Student: A phenylalanine stands out on this site, next to a helical surface dotted with glycines. The target is a tetratricopeptide repeat-containing protein from Virgisporangium aurantiacum, possibly just one domain of it.

Target: MYCRVDRLEEAIDHLNQAAALARHTGDRKAEGHALEVLSFVDLMRGNPAVAADHARQAIEIFRHAGLPLGEGITLGRLAMACLKLRRFDDAIRYGNESIAIGTDIGDRMGQAFS

Starting minibinder: MPSRRDRRRLRELKEEKRRLARQIKEKILREWRRRHPGNPYGGVVLAQILQFLNIIQEAIDMVIKEGDVEEAERLVRRLRRVLE

The predicted pose of the binder on its target:
Amino acid sequence: MYCRVDRLEEAIDHLNQAAALARHTGDRKAEGHALEVLSFVDLMRGNPAVAADHARQAIEIFRHAGLPLGEGITLGRLAMACLKLRRFDDAIRYGNESIAIGTDIGDRMGQAFS
Amino acid sequence: MPSRRDRRRLRELKEEKRRLARQIKEKILREWRRRHPGNPYGGVVLAQILQFLNIIQEAIDMVIKEGDVEEAERLVRRLRRVLE
């Protein structure tokens, strides 16, 4: 489903409200997820600098809360934002970190699943 | 302005980039299937790896279009290291 620009702005408003509420209530997981989704919407809007700022905030939250799946996904968002900003070394570094976290999670979950 | 030699080198680097990306994708799929048969989280990891390959290939293509042989060579070396 394609997002229209006006619907993206509505999504941003709702996500900002969700992030503010989650921060106020101390819900780190919800705050991190709202910021991660904001970074993705910022990329779709063509605002990679804003996307990077939201992604960095989400990564710090996920990292401190011990939520590596969210951290790994959001590092992928940050890598794409860095690419759009032509920060190629940063894009590669964050992409590698995302892969390393994702691989570690996949190995642990694969062993538990089996 | 890139010289004729530089343009030839950039074309070689673009072709090497394509070969490396294909080899990396094939290696990752083979290794993942071997290590994680039936793992429900394998699709997420694979998607992240494919996204990374797209990111680095786009970076190389941007630099090649700019005619920057030195940076293109550096980024292709970074891509080659993924096979390690």

Tutor: That is the target's F88. The binder lays its second helix across the site, flanked by a loop and its third helix. Every structure and outcome here is a computed prediction, not a laboratory measurement.

Student: Does E to M at binder position 58, with R to K at 74, improve binding, or is it a liability?

Tutor: It's a predicted liability. M58 keeps the contact with target L83 and adds M80, but K74 loses the salt bridge to target D89. Either edit could be responsible.

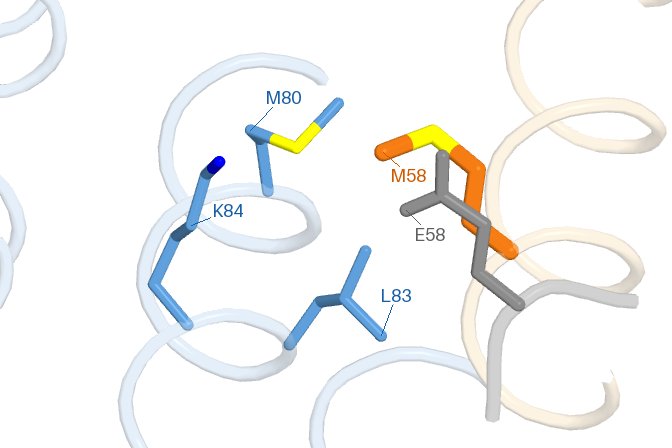
E to M at position 58, with the old side chain gray, the new one orange, and target M80, L83 and K84 blue. Only one of the repeated predictions is pictured each time, with dashes for its possible hydrogen bonds; the text goes by what most predictions agree on, which may be fewer bonds.

Student: What happens with Y to E at position 41 and F to M at 52?

Tutor: Predicted binding weakens. Position 41 lets go of target M109, while 52 trades target I92 and N96 for G76 and S98. Lost hydrophobic packing is a plausible cause.

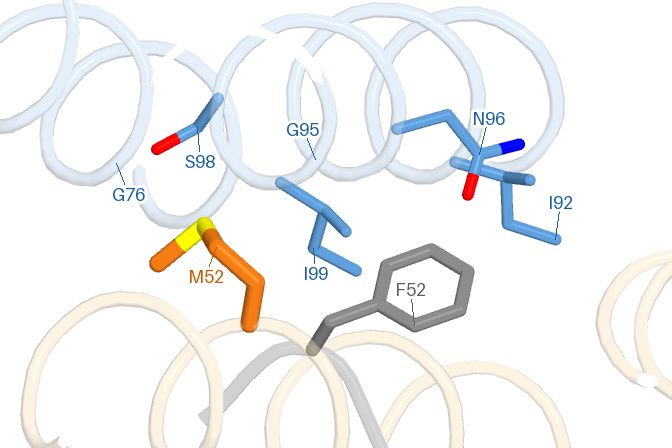
F to M at position 52, with target I92, G95, N96 and I99.

Student: After E to K at position 66 and L to D at 75, how well does it bind?

Tutor: Far less well, by prediction. This mutant cannot be placed reliably, so its contacts are unknown. Presumably lysine repels target R86, formerly E66's partner, and aspartate suits target F88 poorly compared with leucine.

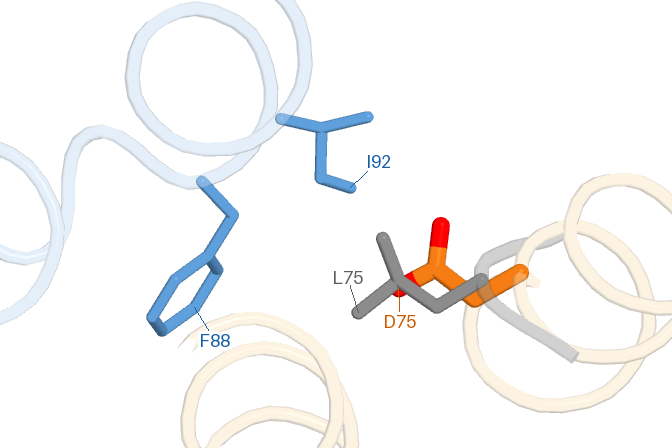
L to D at position 75, overlaid on the earlier pose, with target F88 and I92.

Student: Do Q to M at position 48 and I to K at 49 help or hurt?

Tutor: They greatly improve predicted binding, and this mutant becomes the current lead. Position 48 exchanges a hydrogen bond to target S98 for packing against G72 and I73, while 49 still meets target I99. Binder Y41 also gains target L69 and I105, though W32 and H36 lose their contacts. Methionine may fill space that glycine leaves open, but neither edit is tested alone.

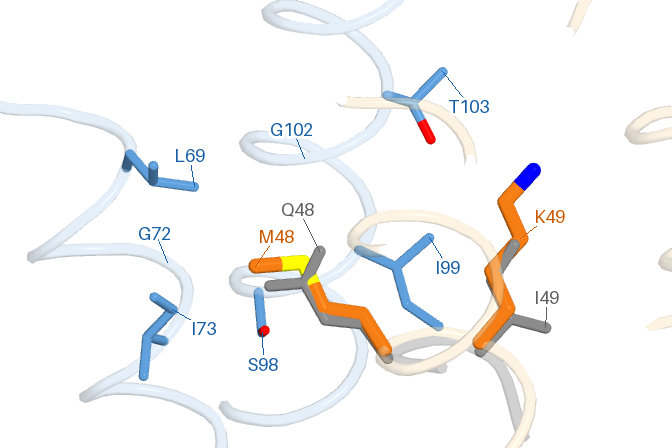
Q to M at position 48 and I to K at 49, with target G72, I73, S98 and I99.

Student: What if we go with F to Y at position 52?

Tutor: Modelled binding gets weaker. The ring keeps target I92, G95, N96 and I99 and adds a hydrogen bond to N96. Accommodating the hydroxyl may cost more than that bond repays.

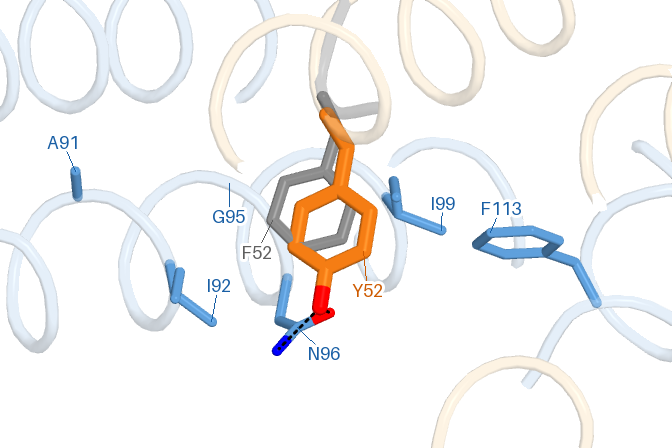
F to Y at position 52, with target I92, G95, N96 and I99.

Student: How does it bind after R to Q at position 35 and E to Y at 58?

Tutor: The prediction is far worse than for the current lead. Loop position 35 only grazes the target either way. Y58 keeps target L83 but loses glutamate's salt bridge to K84, a likely though unproven cause.

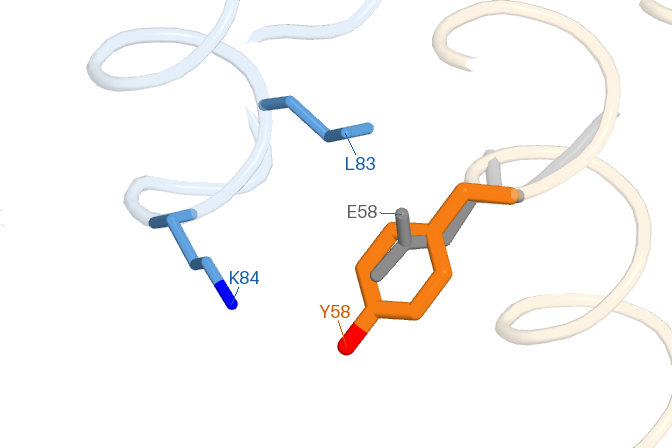
E to Y at position 58, with target L83 and K84.

Student: Is V to T at position 45 an improvement or a liability?

Tutor: Neither; it's predicted to be neutral, so valine stays. Threonine also rests on target G102 and adds a hydrogen bond to its backbone, but binder Y41 loses target L69 and I105, perhaps offsetting that.

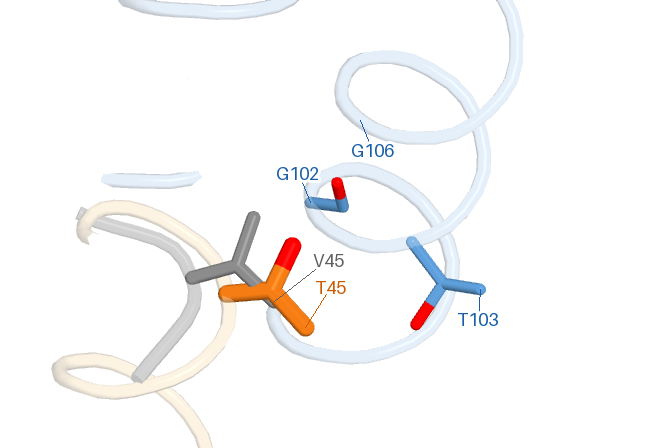
V to T at position 45, with target G102, T103 and G106.

Student: What happens with F to K at position 52 and R to A at 74?

Tutor: Predicted binding is roughly unchanged. K52 leaves target I92 and G95, keeps I99 and hydrogen-bonds to N96, while A74 loses the bridge to target D89. New packing, binder M48 on target I99 and binder E71 on target F88, may compensate.

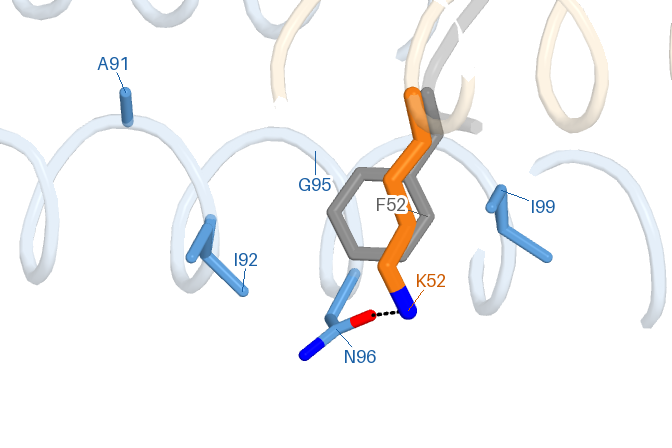
F to K at position 52, with target I92, N96 and I99.

Student: After Q to N at position 51, how well does it bind?

Tutor: About as well as before, by prediction. Either amide merely brushes target G76 and M80.

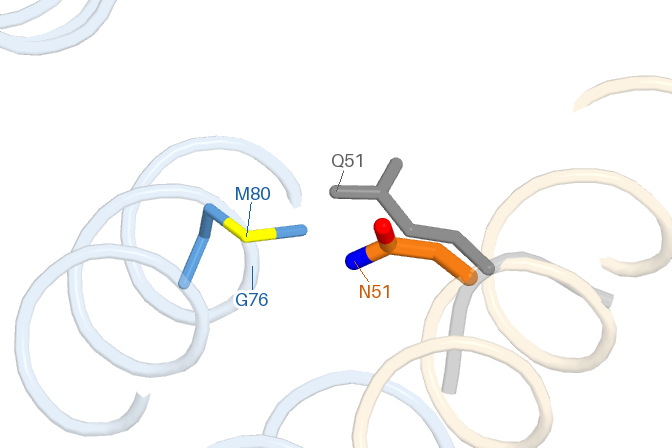
Q to N at position 51, with target G76 and M80.

Student: Do V to F at position 45 and F to T at 52 help or hurt?

Tutor: They're a large predicted liability. F45 reaches beyond target G102 to L69 and I105, but T52 loses target I92 and N96, and binder E58 loses its salt bridge. Threonine may be too small, or the new ring may crowd binder Y41, which leaves target I105.

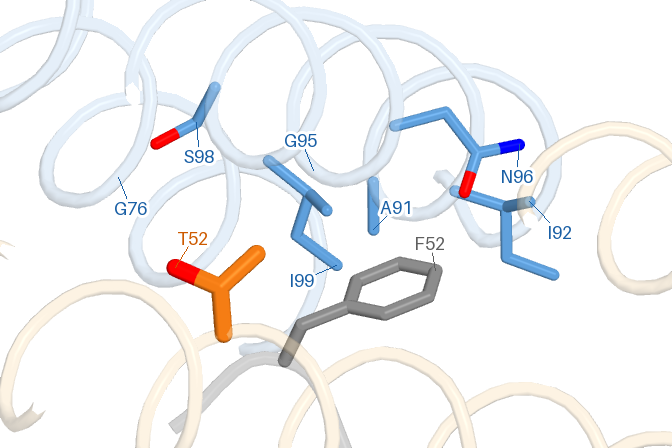
F to T at position 52, with target I92, G95, N96 and I99.

Student: What does N to L at position 39 do to binding?

Tutor: Nothing much, in the prediction. This loop residue stays against target F113 but loses its hydrogen bond to the G106 backbone, which seems dispensable.

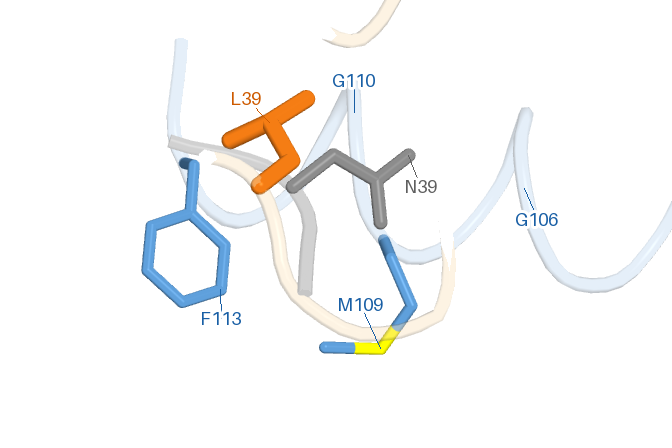
N to L at position 39, with target G106 and F113.

Student: How well does it bind after Y to K at position 41?

Tutor: Less well, the prediction says. Tyrosine covers target L69, I105 and M109, whereas lysine finds no lasting contact, and binder P40 slips off target F113. That hydrophobic patch appears to prefer the ring.

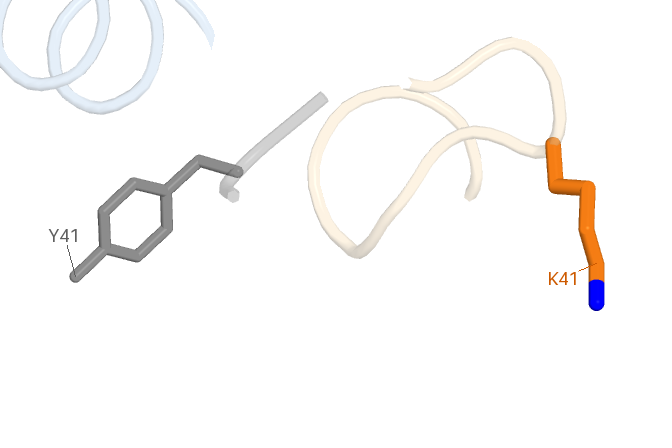
Y to K at position 41, with the old binder overlaid on the new pose.

Student: Is E to Y at position 66 a gain or a liability?

Tutor: A predicted liability. The salt bridge to target R86 gives way to a hydrogen bond and packing, apparently a poor exchange.

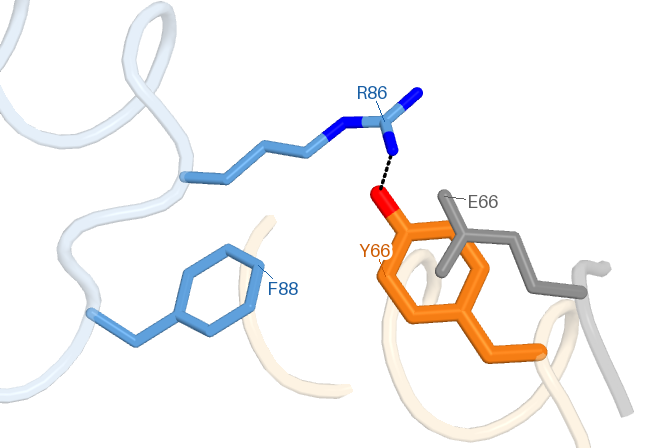
E to Y at position 66, with target R86 and F88.

Student: What happens if we go with F to L at position 52?

Tutor: Predicted binding improves, making this the current lead. Leucine keeps target I92, G95 and I99 while leaving polar N96, and binder M48 gains target I99. A more compact hydrophobe may fit better between those isoleucines.

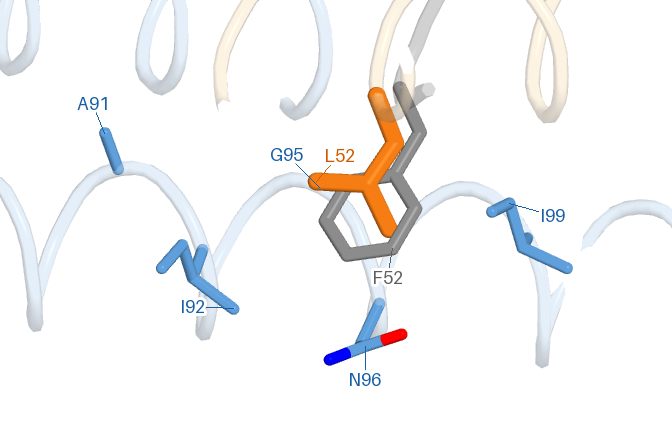
F to L at position 52, with target I92, G95, N96 and I99.

Student: After Y to K at position 41 and A to E at 59, how does it bind?

Tutor: It's expected to bind far less well. K41 again abandons the hydrophobic patch. E59 still touches target F88 but brings negative charge near D89, which plausibly adds to the damage.

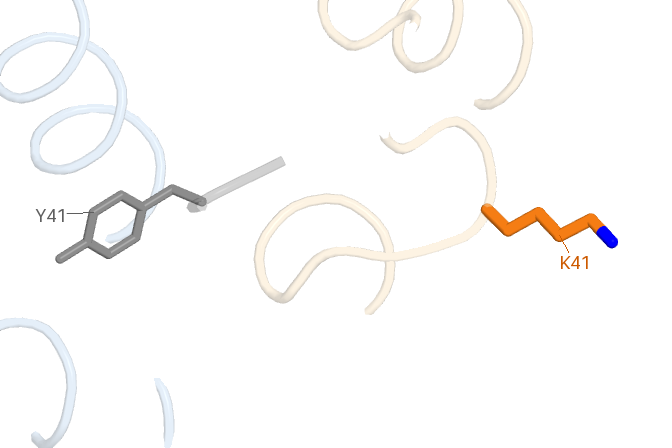
Y to K at position 41, with the old binder overlaid on the new pose.

Student: Does N to G at position 39 help or hurt?

Tutor: Neither, as modelled. Glycine gives up the hydrogen bond to target G106, and binder L52 loses target I92, without evident cost.

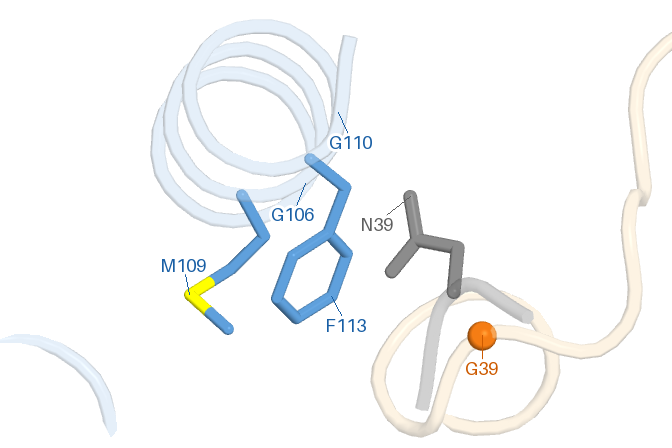
N to G at position 39, with target G106, M109 and F113.

Student: What happens with R to K at position 78?

Tutor: Predicted binding hardly moves. Arginine pairs with target D89 and lies against I92, while lysine scarcely reaches either. The contacts don't explain why that loss is tolerated.

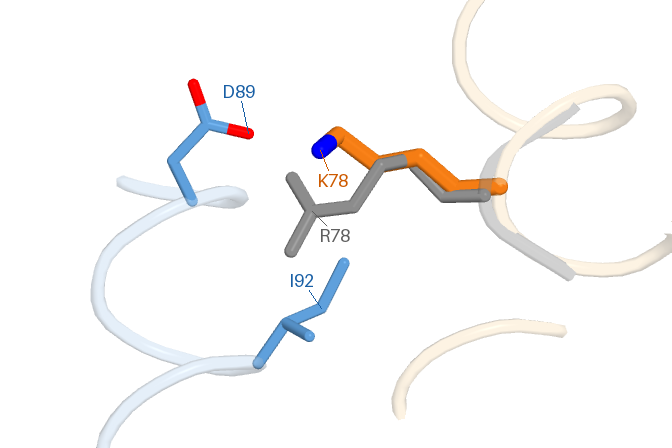
R to K at position 78, with target D89 and I92.

Student: How well does it bind after N to S at position 39 and E to P at 66?

Tutor: About as well as the current lead, by prediction, so neither edit is kept. The links to target G106 and R86 from these positions disappear. Binder Y41 may compensate by hydrogen-bonding to the target's G102 backbone and settling against G102 and G106.

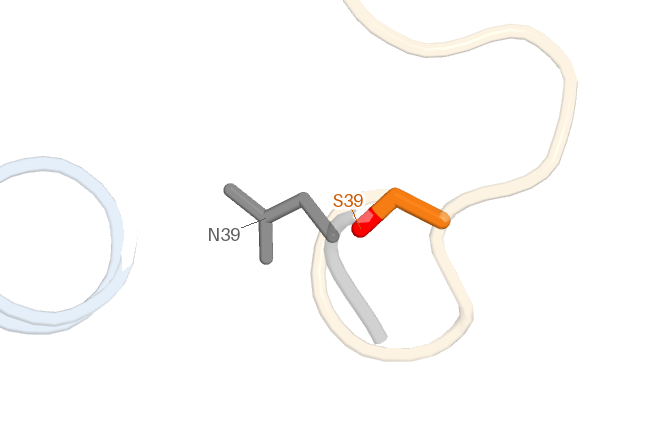
N to S at position 39, with the old binder overlaid on the new pose.

Student: Which design comes out best overall?

Tutor: The one carrying Q to M at position 48, I to K at 49 and F to L at 52. Its predicted binding is far better than the starting design's, and its interface is modelled with confidence.

Final design: MPSRRDRRRLRELKEEKRRLARQIKEKILREWRRRHPGNPYGGVVLAMKLQLLNIIQEAIDMVIKEGDVEEAERLVRRLRRVLE

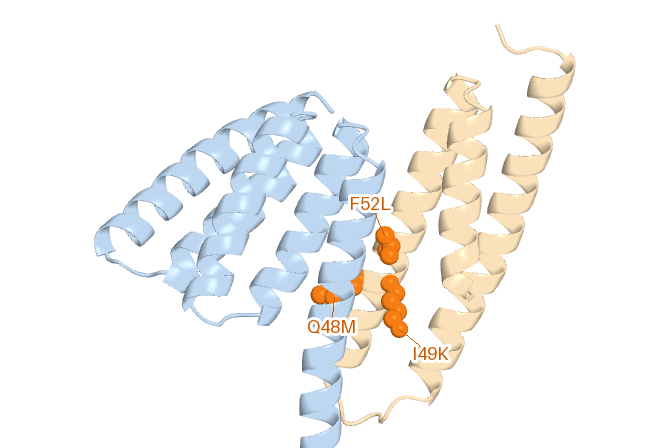
The final complex, with the target pale blue, the binder pale orange and the changed side chains as orange spheres.

Student: So what does this target want from a binder?

Tutor: The predictions favor a hydrophobic stripe along the binder's second helix. Y41 covers target L69, I105 and M109; M48, introduced together with K49, reaches target G72 and I73; and L52 sits over target G95, between I92 and I99. Further along, binder I55 meets target A79, M80 and L83, while binder A59, M62, V63 and third-helix L75 surround target F88.

At the rim, binder E58 and E66 pair with target K84 and R86, and binder R74 and R78 with target D89, although some mutants lose a bridge without penalty. Binder positions 39 and 51 tolerate the edits tried. The predictions disfavor lysine at 41 and tyrosine at 52 or 66. Judging only from paired edits, they also discourage replacing E58, combining F45 with T52, and placing acids at 59 or 75, beside the target's F88.